# Editing a minibinder against a DUF4822 domain protein

The target was a DUF4822 domain-containing protein from Bacteroidota.

Target sequence: MKNFKKLGTVLLLTISSIVFFSCSKDDKDTPEKSMTPSEILASTFWETTDAKDSKGAHVNLKDANVSNFVGFAYFKADGTFTMYNLDDSPKMHGDWSVPADGKTRTIVAKNDKGEVLFTRVVDITVLTKQEFTYRIYPNADDKTVYFDIIHTPTAHAEPKK

Starting binder sequence: DPDVTDEELRTLRENPELREMMADQMEKNGFSEETLRKLRNPAGMPDETLRKLMRWFKQRVTF

Co-folded model of the target and the binder:
Amino acid sequence: MKNFKKLGTVLLLTISSIVFFSCSKDDKDTPEKSMTPSEILASTFWETTDAKDSKGAHVNLKDANVSNFVGFAYFKADGTFTMYNLDDSPKMHGDWSVPADGKTRTIVAKNDKGEVLFTRVVDITVLTKQEFTYRIYPNADDKTVYFDIIHTPTAHAEPKK
Amino acid sequence: DPDVTDEELRTLRENPELREMMADQMEKNGFSEETLRKLRNPAGMPDETLRKLMRWFKQRVTF
């Protein structure tokens, strides 16, 4: 008497386990294309959910050093962005980019006439589908004091205007 | 990146919307009324002073 169903069940569980643990190693010749840093940032909506100081301690999001960076951000595949405060009021809009190395994010802030107001570059420390974190320096001449602004995916629909 | 370009400095002198954004942040951070007035009418402000203020502002105003 053959126990084919028992063997199939074991093989299925083993295959699932192997696939889960073996996904961590990449092959340079694989035909699959990984997401670029830009595609990752555009893949979801972002909410500021935490901040940490240079010692790794949690910082309250209302702290004056980080509160200006709190909100919702929407980075669109057409190269535009919008940002909102947590109360859905408008915060900023313009153009964005992330180079292929994923080390920085640039924004070009614009007014409602489309005129450029300023350009801001931040250092990215984490960019995954589950976390976007950049580092800010209250004094740009002292890189030993910094805050990491931590963002996670949100289902919060972009506020309508 | 905190550096202020020549183009950004020209925008700061020519665009009152940018100056008002800066003035609002400066007011929230306790800058004097004299400094706010000078920023809003910046013809007499040295370039070096405006670059320092713009650099300070850019560190505080983005998501």
């Amino acid at each position: 008497m053959k126990n084919f169903k028992k063997l199939g069940t074991v093989l299925l569980l083993t295959i699932s386990s192997i696939v889960f643990f073996s996904c961590s190693k990449d092959d340079k010749d694989t035909p699959e294309k990984s997401m670029t840093p830009s595609e990752i940032l555009a893949s979801t909506f972002w909410e500021t959910t935490d901040a940490k100081d240079s010692k790794g301690a949690h910082v309250n999001l209302k702290d004056a050093n980080v509160s200006n960076f709190v909100g919702f951000a929407y980075f669109k595949a057409d190269g535009t962005f919008t940002m909102y405060n947590l109360d859905d009021s408008p915060k900023m809009h313009g153009d964005w980019s992330v180079p292929a190395d994923g080390k920085t994010r640039t924004i070009v802030a614009k007014n409602d006439k489309g005129e450029v107001l300023f350009t801001r570059v931040v250092d990215i420390t984490v960019l995954t589908k589950q976390e976007f974190t950049y580092r800010i320096y209250p004094n740009a001449d002292d890189k030993t004091v910094y805050f990491d602004i931590i963002h996670t995916p949100t289902a919060h629909a972009e506020p309508k205007k | 990146d905190p550096d202020v370009t020549d183009e950004e400095l020209r925008t700061l002198r020519e665009n009152p919307e940018l100056r008002e954004m800066m003035a609002d942040q400066m007011e929230k951070n306790g800058f004097s009324e004299e400094t706010l007035r000078k920023l809003r009418n910046p013809a007499g402000m040295p370039d070096e002073t405006l670059r320092k203020l713009m650099r300070w502002f850019k560190q505080r105003v983005t998501f």

All structures were computed, and each change in binding is a prediction model's judgement of the variant's interface, not a measurement.

## 1. R60N

R60, in the binder's C-terminal loop, hydrogen-bonded through its backbone to target N68. With asparagine there, predicted binding was far weaker, and the starting design remained the reference. N60 kept the bond and binder F63 gained contact with target M92, so the contacts did not explain the drop.

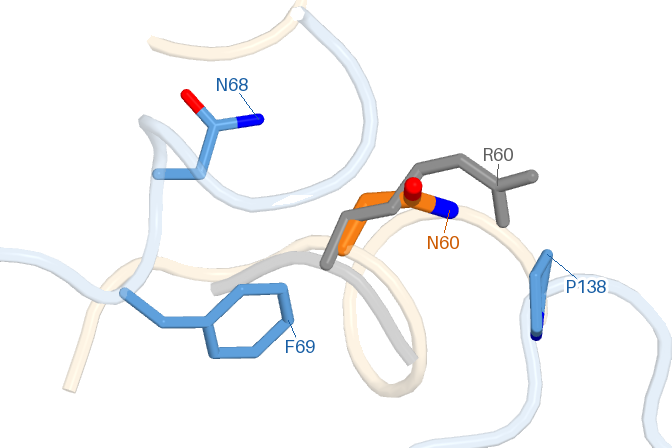
R60N beside target N68, F69 and P138, with the old side chain gray, the new one orange and target residues blue. Only one of the repeated predictions is pictured each time, with dashes for its possible hydrogen bonds; the text counts only contacts that most of the models share.

## 2. Q25K

In binder helix 2, Q25 formed a hydrogen bond with target N68. The lysine variant came out behind in the prediction. K25 still bonded to N68, so the cost may have come from its added charge or greater flexibility.

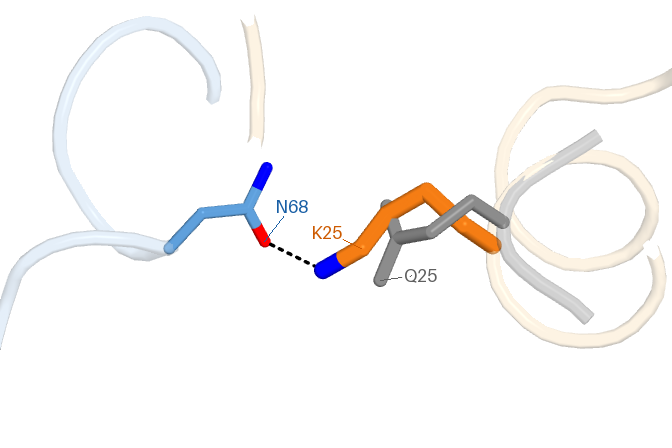
Q25K and target N68.

## 3. Q59L

Q59, in binder helix 4, rested against target A140. Predicted affinity fell with leucine. L59 also touched A140, which left no clear cause, although this site may favor a polar side chain.

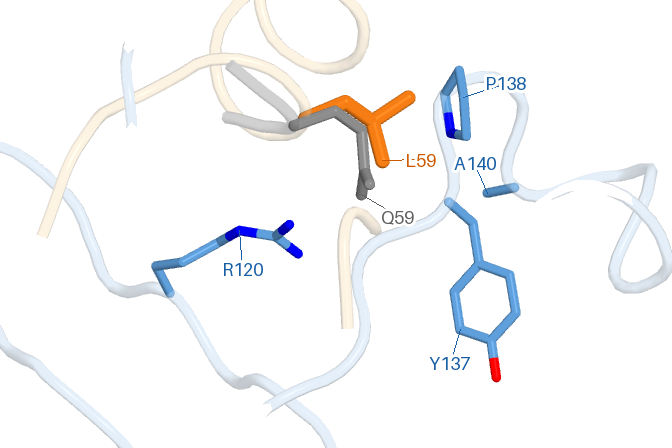
Q59L with target R120, Y137, P138 and A140.

## 4. T62D

T62, in the binder's terminal loop, lay against target R120. Aspartate made the modelled interaction stronger, and this variant became the reference.

D62 formed salt bridges with target R105 and R120, touched F69 and Y134, and hydrogen-bonded through its backbone to K91. Nearby, the backbone of binder V61 gained a bond to target R120, while binder R60 lost its bond to target N68. A carboxylate pairing with two arginines probably anchored the loop in a way that neutral threonine could not.

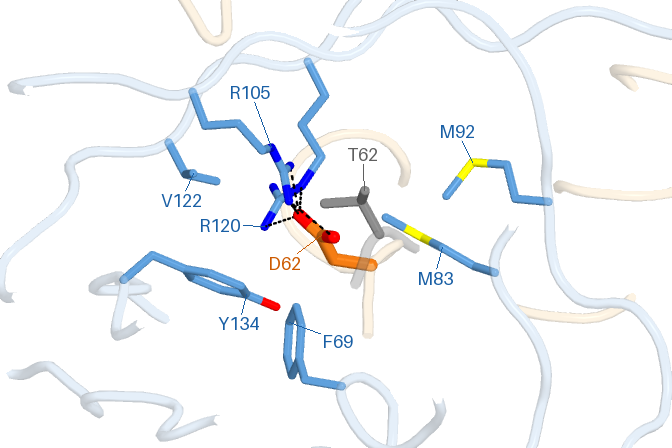
T62D among target F69, R105, R120 and Y134.

## 5. R60F

In the new reference, binder R60 hydrogen-bonded to the backbone of target P138. Phenylalanine put the variant far behind in the prediction. F60 traded that bond for contacts with target F69, I136 and P138, and binder Q59 gained a backbone bond to target R120. The extra nonpolar contact evidently did not make up for arginine, but the size of the loss was unexplained.

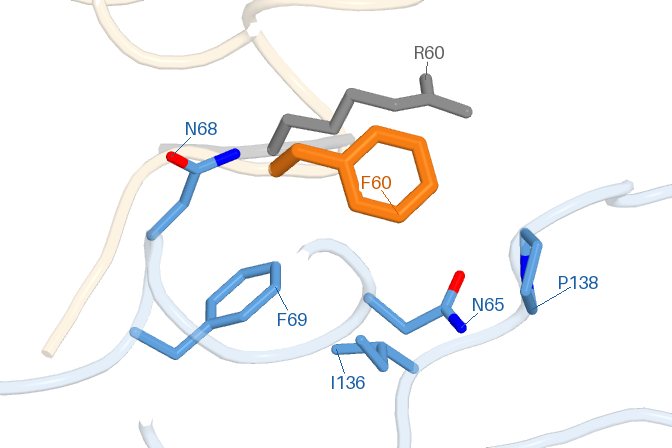
R60F near target F69, I136 and P138.

## 6. E17D

E17, in binder helix 2, made a hydrogen bond to target N111. Predicted affinity rose with aspartate, and the reference now carried T62D+E17D.

D17 kept the bond and also sat snugly against N111. The gain came even though D17 lay near the like charge of target E115 and binder L18 lost contact with target F118. The shorter side chain may have held the hydrogen bond with less freedom to move.

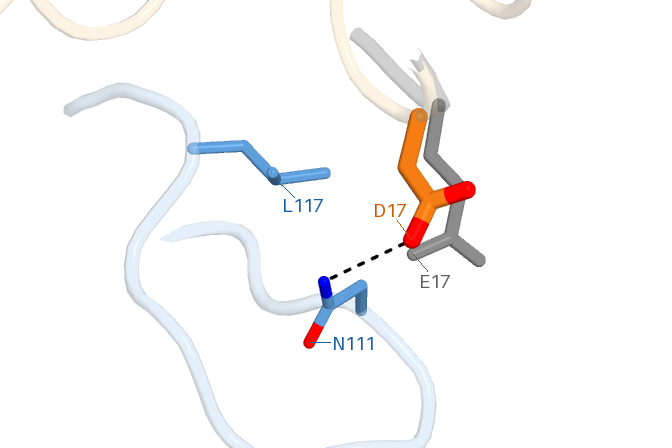
E17D with target N111 and L117.

## 7. D62M

Binder D62 bridged target R105 and R120 and touched F69 and Y134. With methionine, predicted binding was weaker. M62 lay against target N68 and F69 without either salt bridge, and binder V61 lost its backbone bond to target R120. Nonpolar contact seemed a poor substitute for charge pairing.

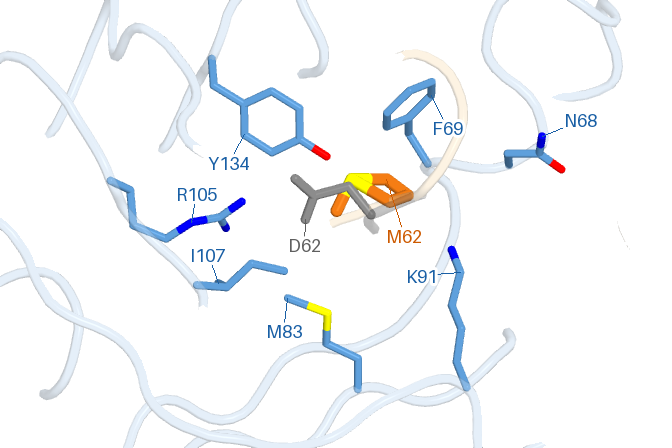
D62M with target N68, F69, R105 and Y134.

## 8. Q25S

Serine replaced binder Q25, the hydrogen-bond partner of target N68. The modelled interaction was about the same, and the reference stayed. S25 made no consistent contact with the target, suggesting that the bond contributed little and that lysine had brought a penalty of its own.

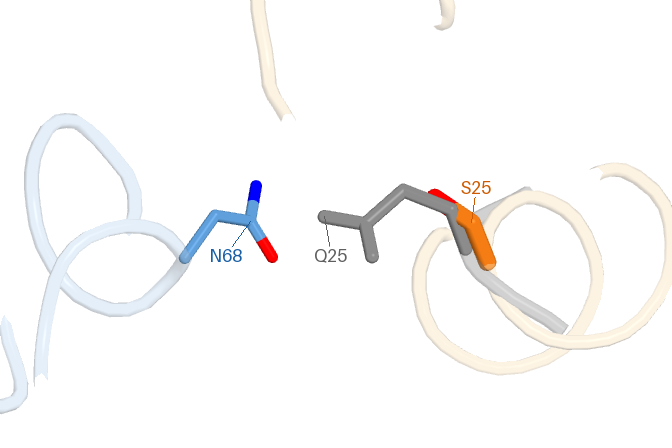
Q25S opposite target N68.

## 9. R60W

Binder R60 touched target F69 and bonded to the P138 backbone. Tryptophan left predicted affinity essentially unchanged and was not carried forward. W60 lay against target N65, F69 and P138, while binder Q59 gained hydrogen bonds to target R120 and the backbones of Y137 and P138. Those bonds may have offset the loss of arginine more fully than in the phenylalanine variant.

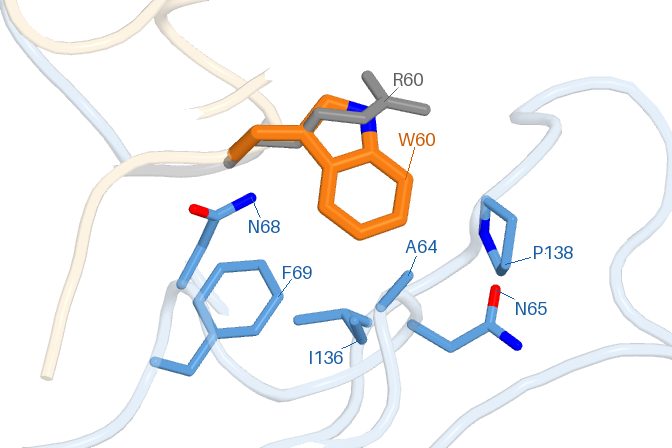
R60W beside target N65, F69 and P138.

## 10. D62N

Asparagine replaced binder D62, the salt-bridge partner of target R105 and R120. The variant came out behind in the prediction. N62 retained only the contact with target F69. Because asparagine is nearly the same size as aspartate but neutral, this pointed to the charge as important.

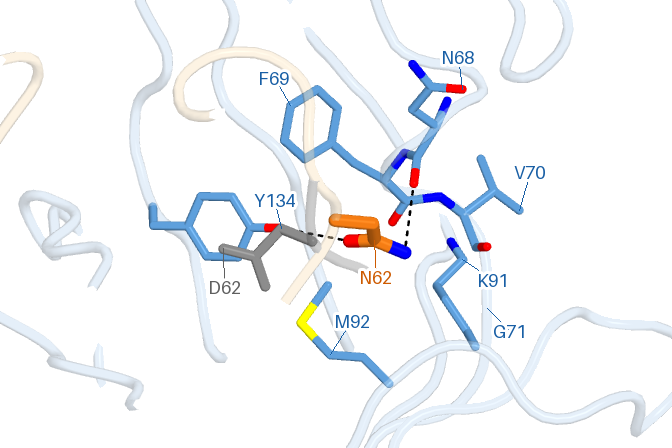
D62N with target N68, F69, K91 and Y134.

## 11. D62W

Besides its salt bridges, binder D62 had contacts with target F69 and Y134. The modelled interaction got weaker with tryptophan. W62 touched target F69 and M83, and binder F63 gained contacts with target M92, R105 and I107. These apparently could not repay the loss of both salt bridges and the bond from binder V61 to target R120.

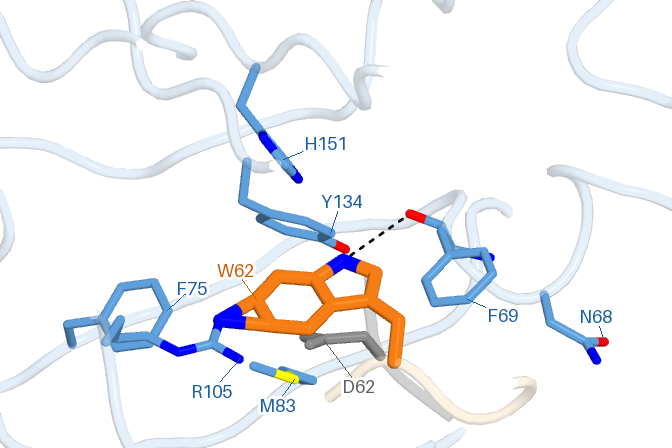
D62W among target F69, M83, R105 and Y134.

## 12. D62Y

Tyrosine took the place of binder D62, which paired with the two target arginines and bonded through its backbone to K91. Predicted affinity fell. Y62 rested against target K91 and M92 but made none of those polar links. Its bulky, neutral ring probably could not occupy the aspartate's site.

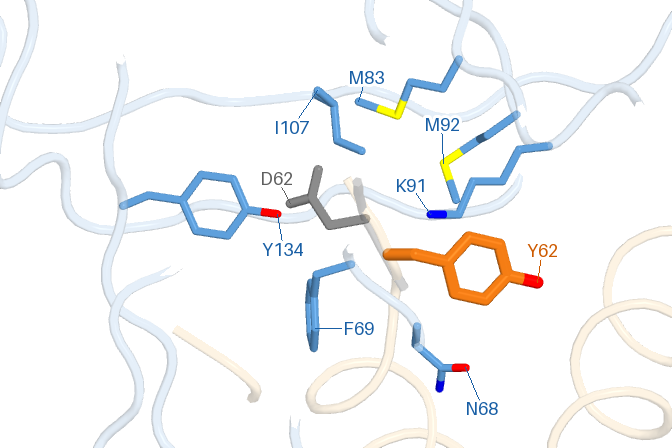
D62Y near target F69, K91, M92 and Y134.

## 13. D62E

This edit lengthened binder D62, held by target R105 and R120, by one methylene group. Predicted binding was far weaker. E62 touched only target F69 and formed neither salt bridge, and binder V61 again lost its bond to target R120. The site appeared to need aspartate's exact reach as well as its charge, though the contacts did not show why glutamate fared worse than the neutral replacements.

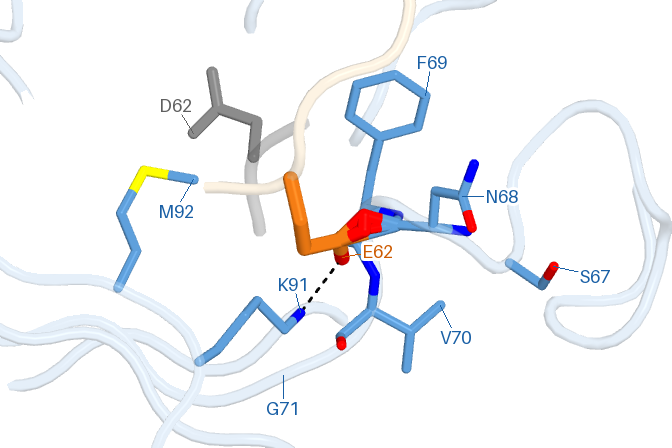
D62E with target N68, F69, K91 and M92.

## 14. D17L

Binder D17 hydrogen-bonded to target N111, close to E115. Leucine made the modelled interaction much weaker. L17 still touched N111 but could not bond through its side chain. Binder N15 also lost its bond to target E115, and binder M21 left target M92 and F118. A polar residue at 17 probably helped seat this whole stretch of the binder.

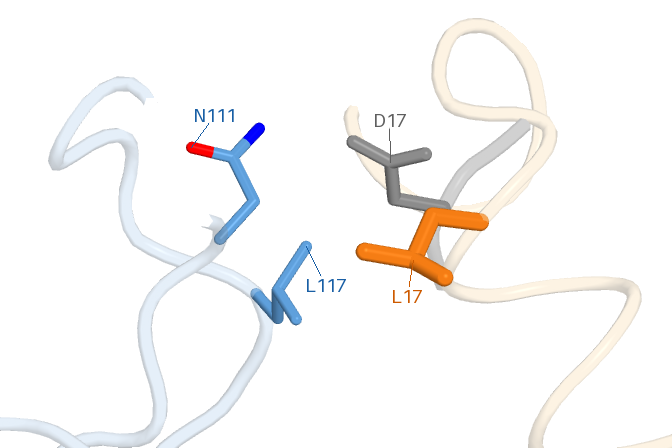
D17L beside target N111 and L117.

## 15. F63G

The binder's last residue, F63, nestled among target W46, G71, F72, A73, F75, M83, F132 and H151, with backbone hydrogen bonds to Y134 and H151. The glycine variant came out about level in the prediction, and the reference stayed. G63 lost all the ring's contacts but kept both bonds, and binder R60 regained its backbone bond to target N68. The prediction may have depended more on the placement of the chain end than on filling this pocket.

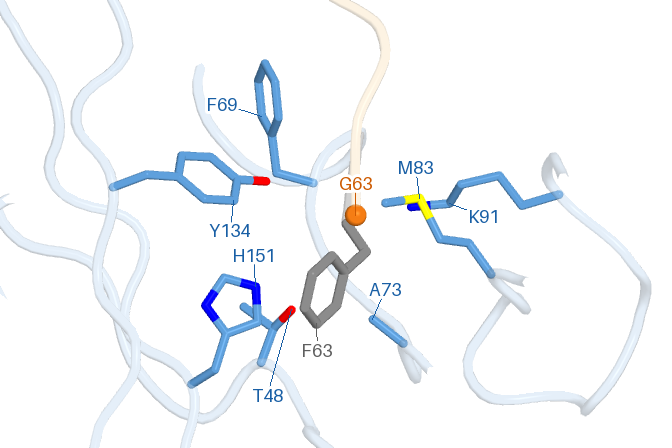
G63 replacing F63 near target A73, M83, Y134 and H151.

## 16. F57Y

F57, in binder helix 4, leaned against target F118. Predicted binding barely changed with tyrosine, so the edit was not kept. Y57 preserved the contact, while binder L18 gained contact with target F118 and binder M21 shifted to target L117. The shared aromatic ring seemed sufficient, with no evident benefit from the hydroxyl.

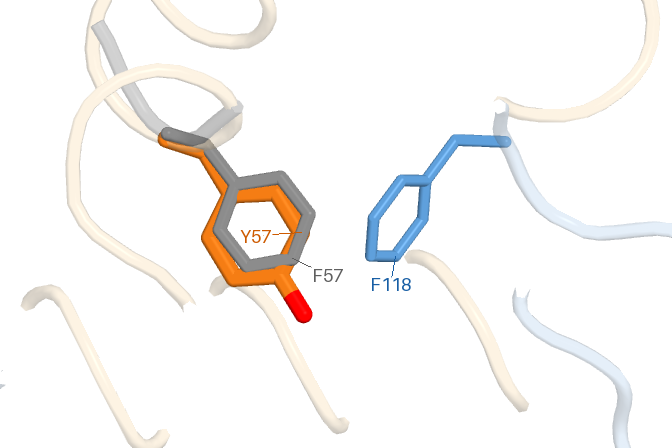
F57Y against target F118.

## 17. E8P

In binder helix 1, E8 touched target F118 and hydrogen-bonded to the backbone of T119. Predicted affinity fell with proline. P8 had no lasting target contact. The lost bond was a likely cause, and proline may also have disturbed the helix.

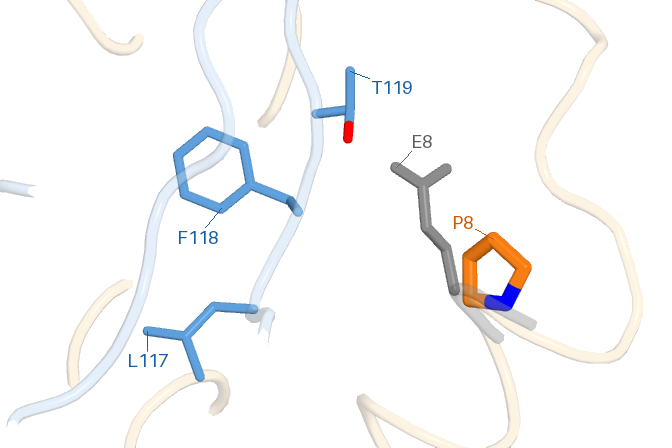
E8P with target L117, F118 and T119.

## 18. E7D

The neighboring binder residue, E7, had no persistent contact with the target. Aspartate left the modelled interaction about as strong as before, and the reference was retained. D7 was likewise out of contact, which probably made side-chain length unimportant here.

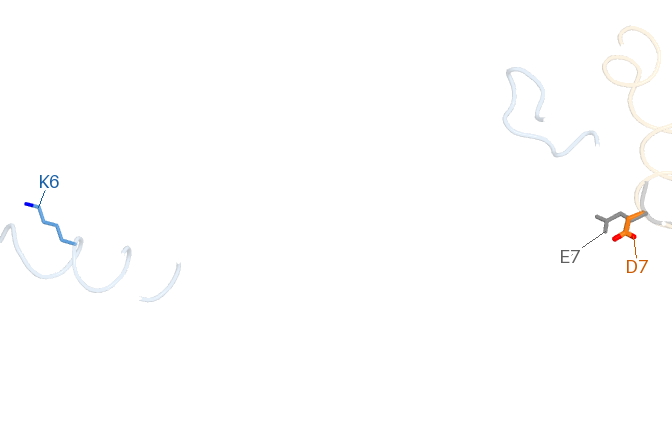
E7D and target K6.

## 19. D62A

Alanine removed the carboxylate that linked binder D62 to target R105 and R120. Predicted binding was weaker. A62 only grazed target N68, F69, R120 and Y134, and binder M21, K58 and V61 each lost a packing contact. Since a small side chain also fell short, excess bulk was unlikely to be the whole explanation for the losses at this position.

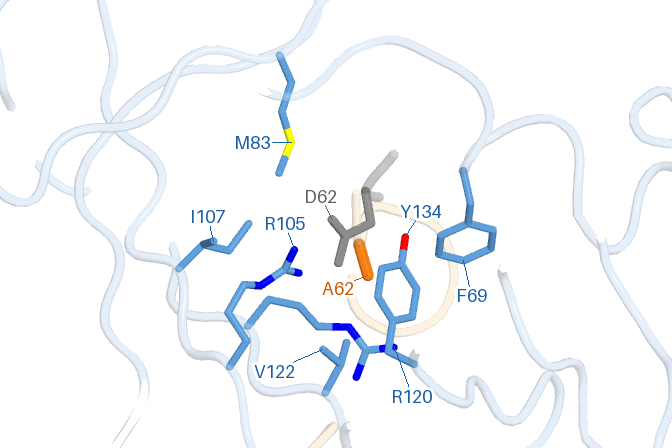
D62A among target F69, R105, R120 and Y134.

## The best design and what the target favors

The best design carried T62D+E17D and came out far ahead of the start in the prediction, with a confidently modelled interface.

Final binder sequence: DPDVTDEELRTLRENPDLREMMADQMEKNGFSEETLRKLRNPAGMPDETLRKLMRWFKQRVDF

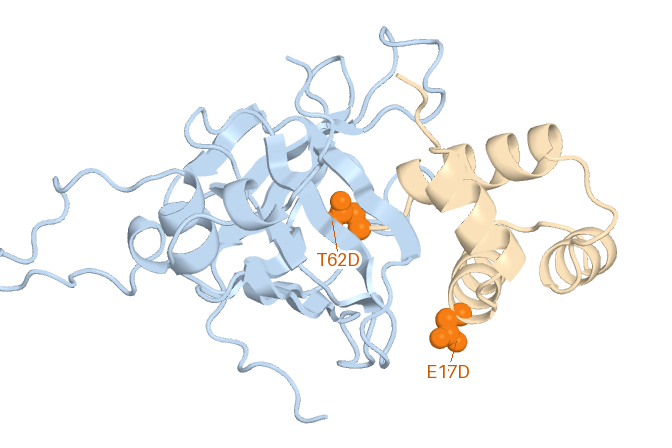
The final complex, with the target pale blue, the binder pale orange and the side chains changed by T62D+E17D as orange spheres.

The predictions favored aspartate at binder position 62, where it paired with target R105 and R120. Every other residue tried there was predicted to bind more weakly, including similarly sized asparagine and similarly charged glutamate. At binder position 17, they favored a short side chain able to hydrogen-bond to target N111, with aspartate ahead of glutamate and leucine far behind.

Target L117 and F118 provided a nonpolar patch for binder T11, L18, M21, M54, F57 and V61, though only position 57 was edited, and it accepted either phenylalanine or tyrosine. The predictions also favored keeping binder E8 for its bond to the target T119 backbone, Q59 rather than leucine, and arginine or tryptophan at 60.

The modelled interface tolerated serine at binder position 25, aspartate at 7 and even glycine at 63, where the backbone bonds survived. Besides replacing either D17 or D62, the edits the predictions argued against were proline at 8, lysine at 25, leucine at 59, and asparagine or phenylalanine at 60.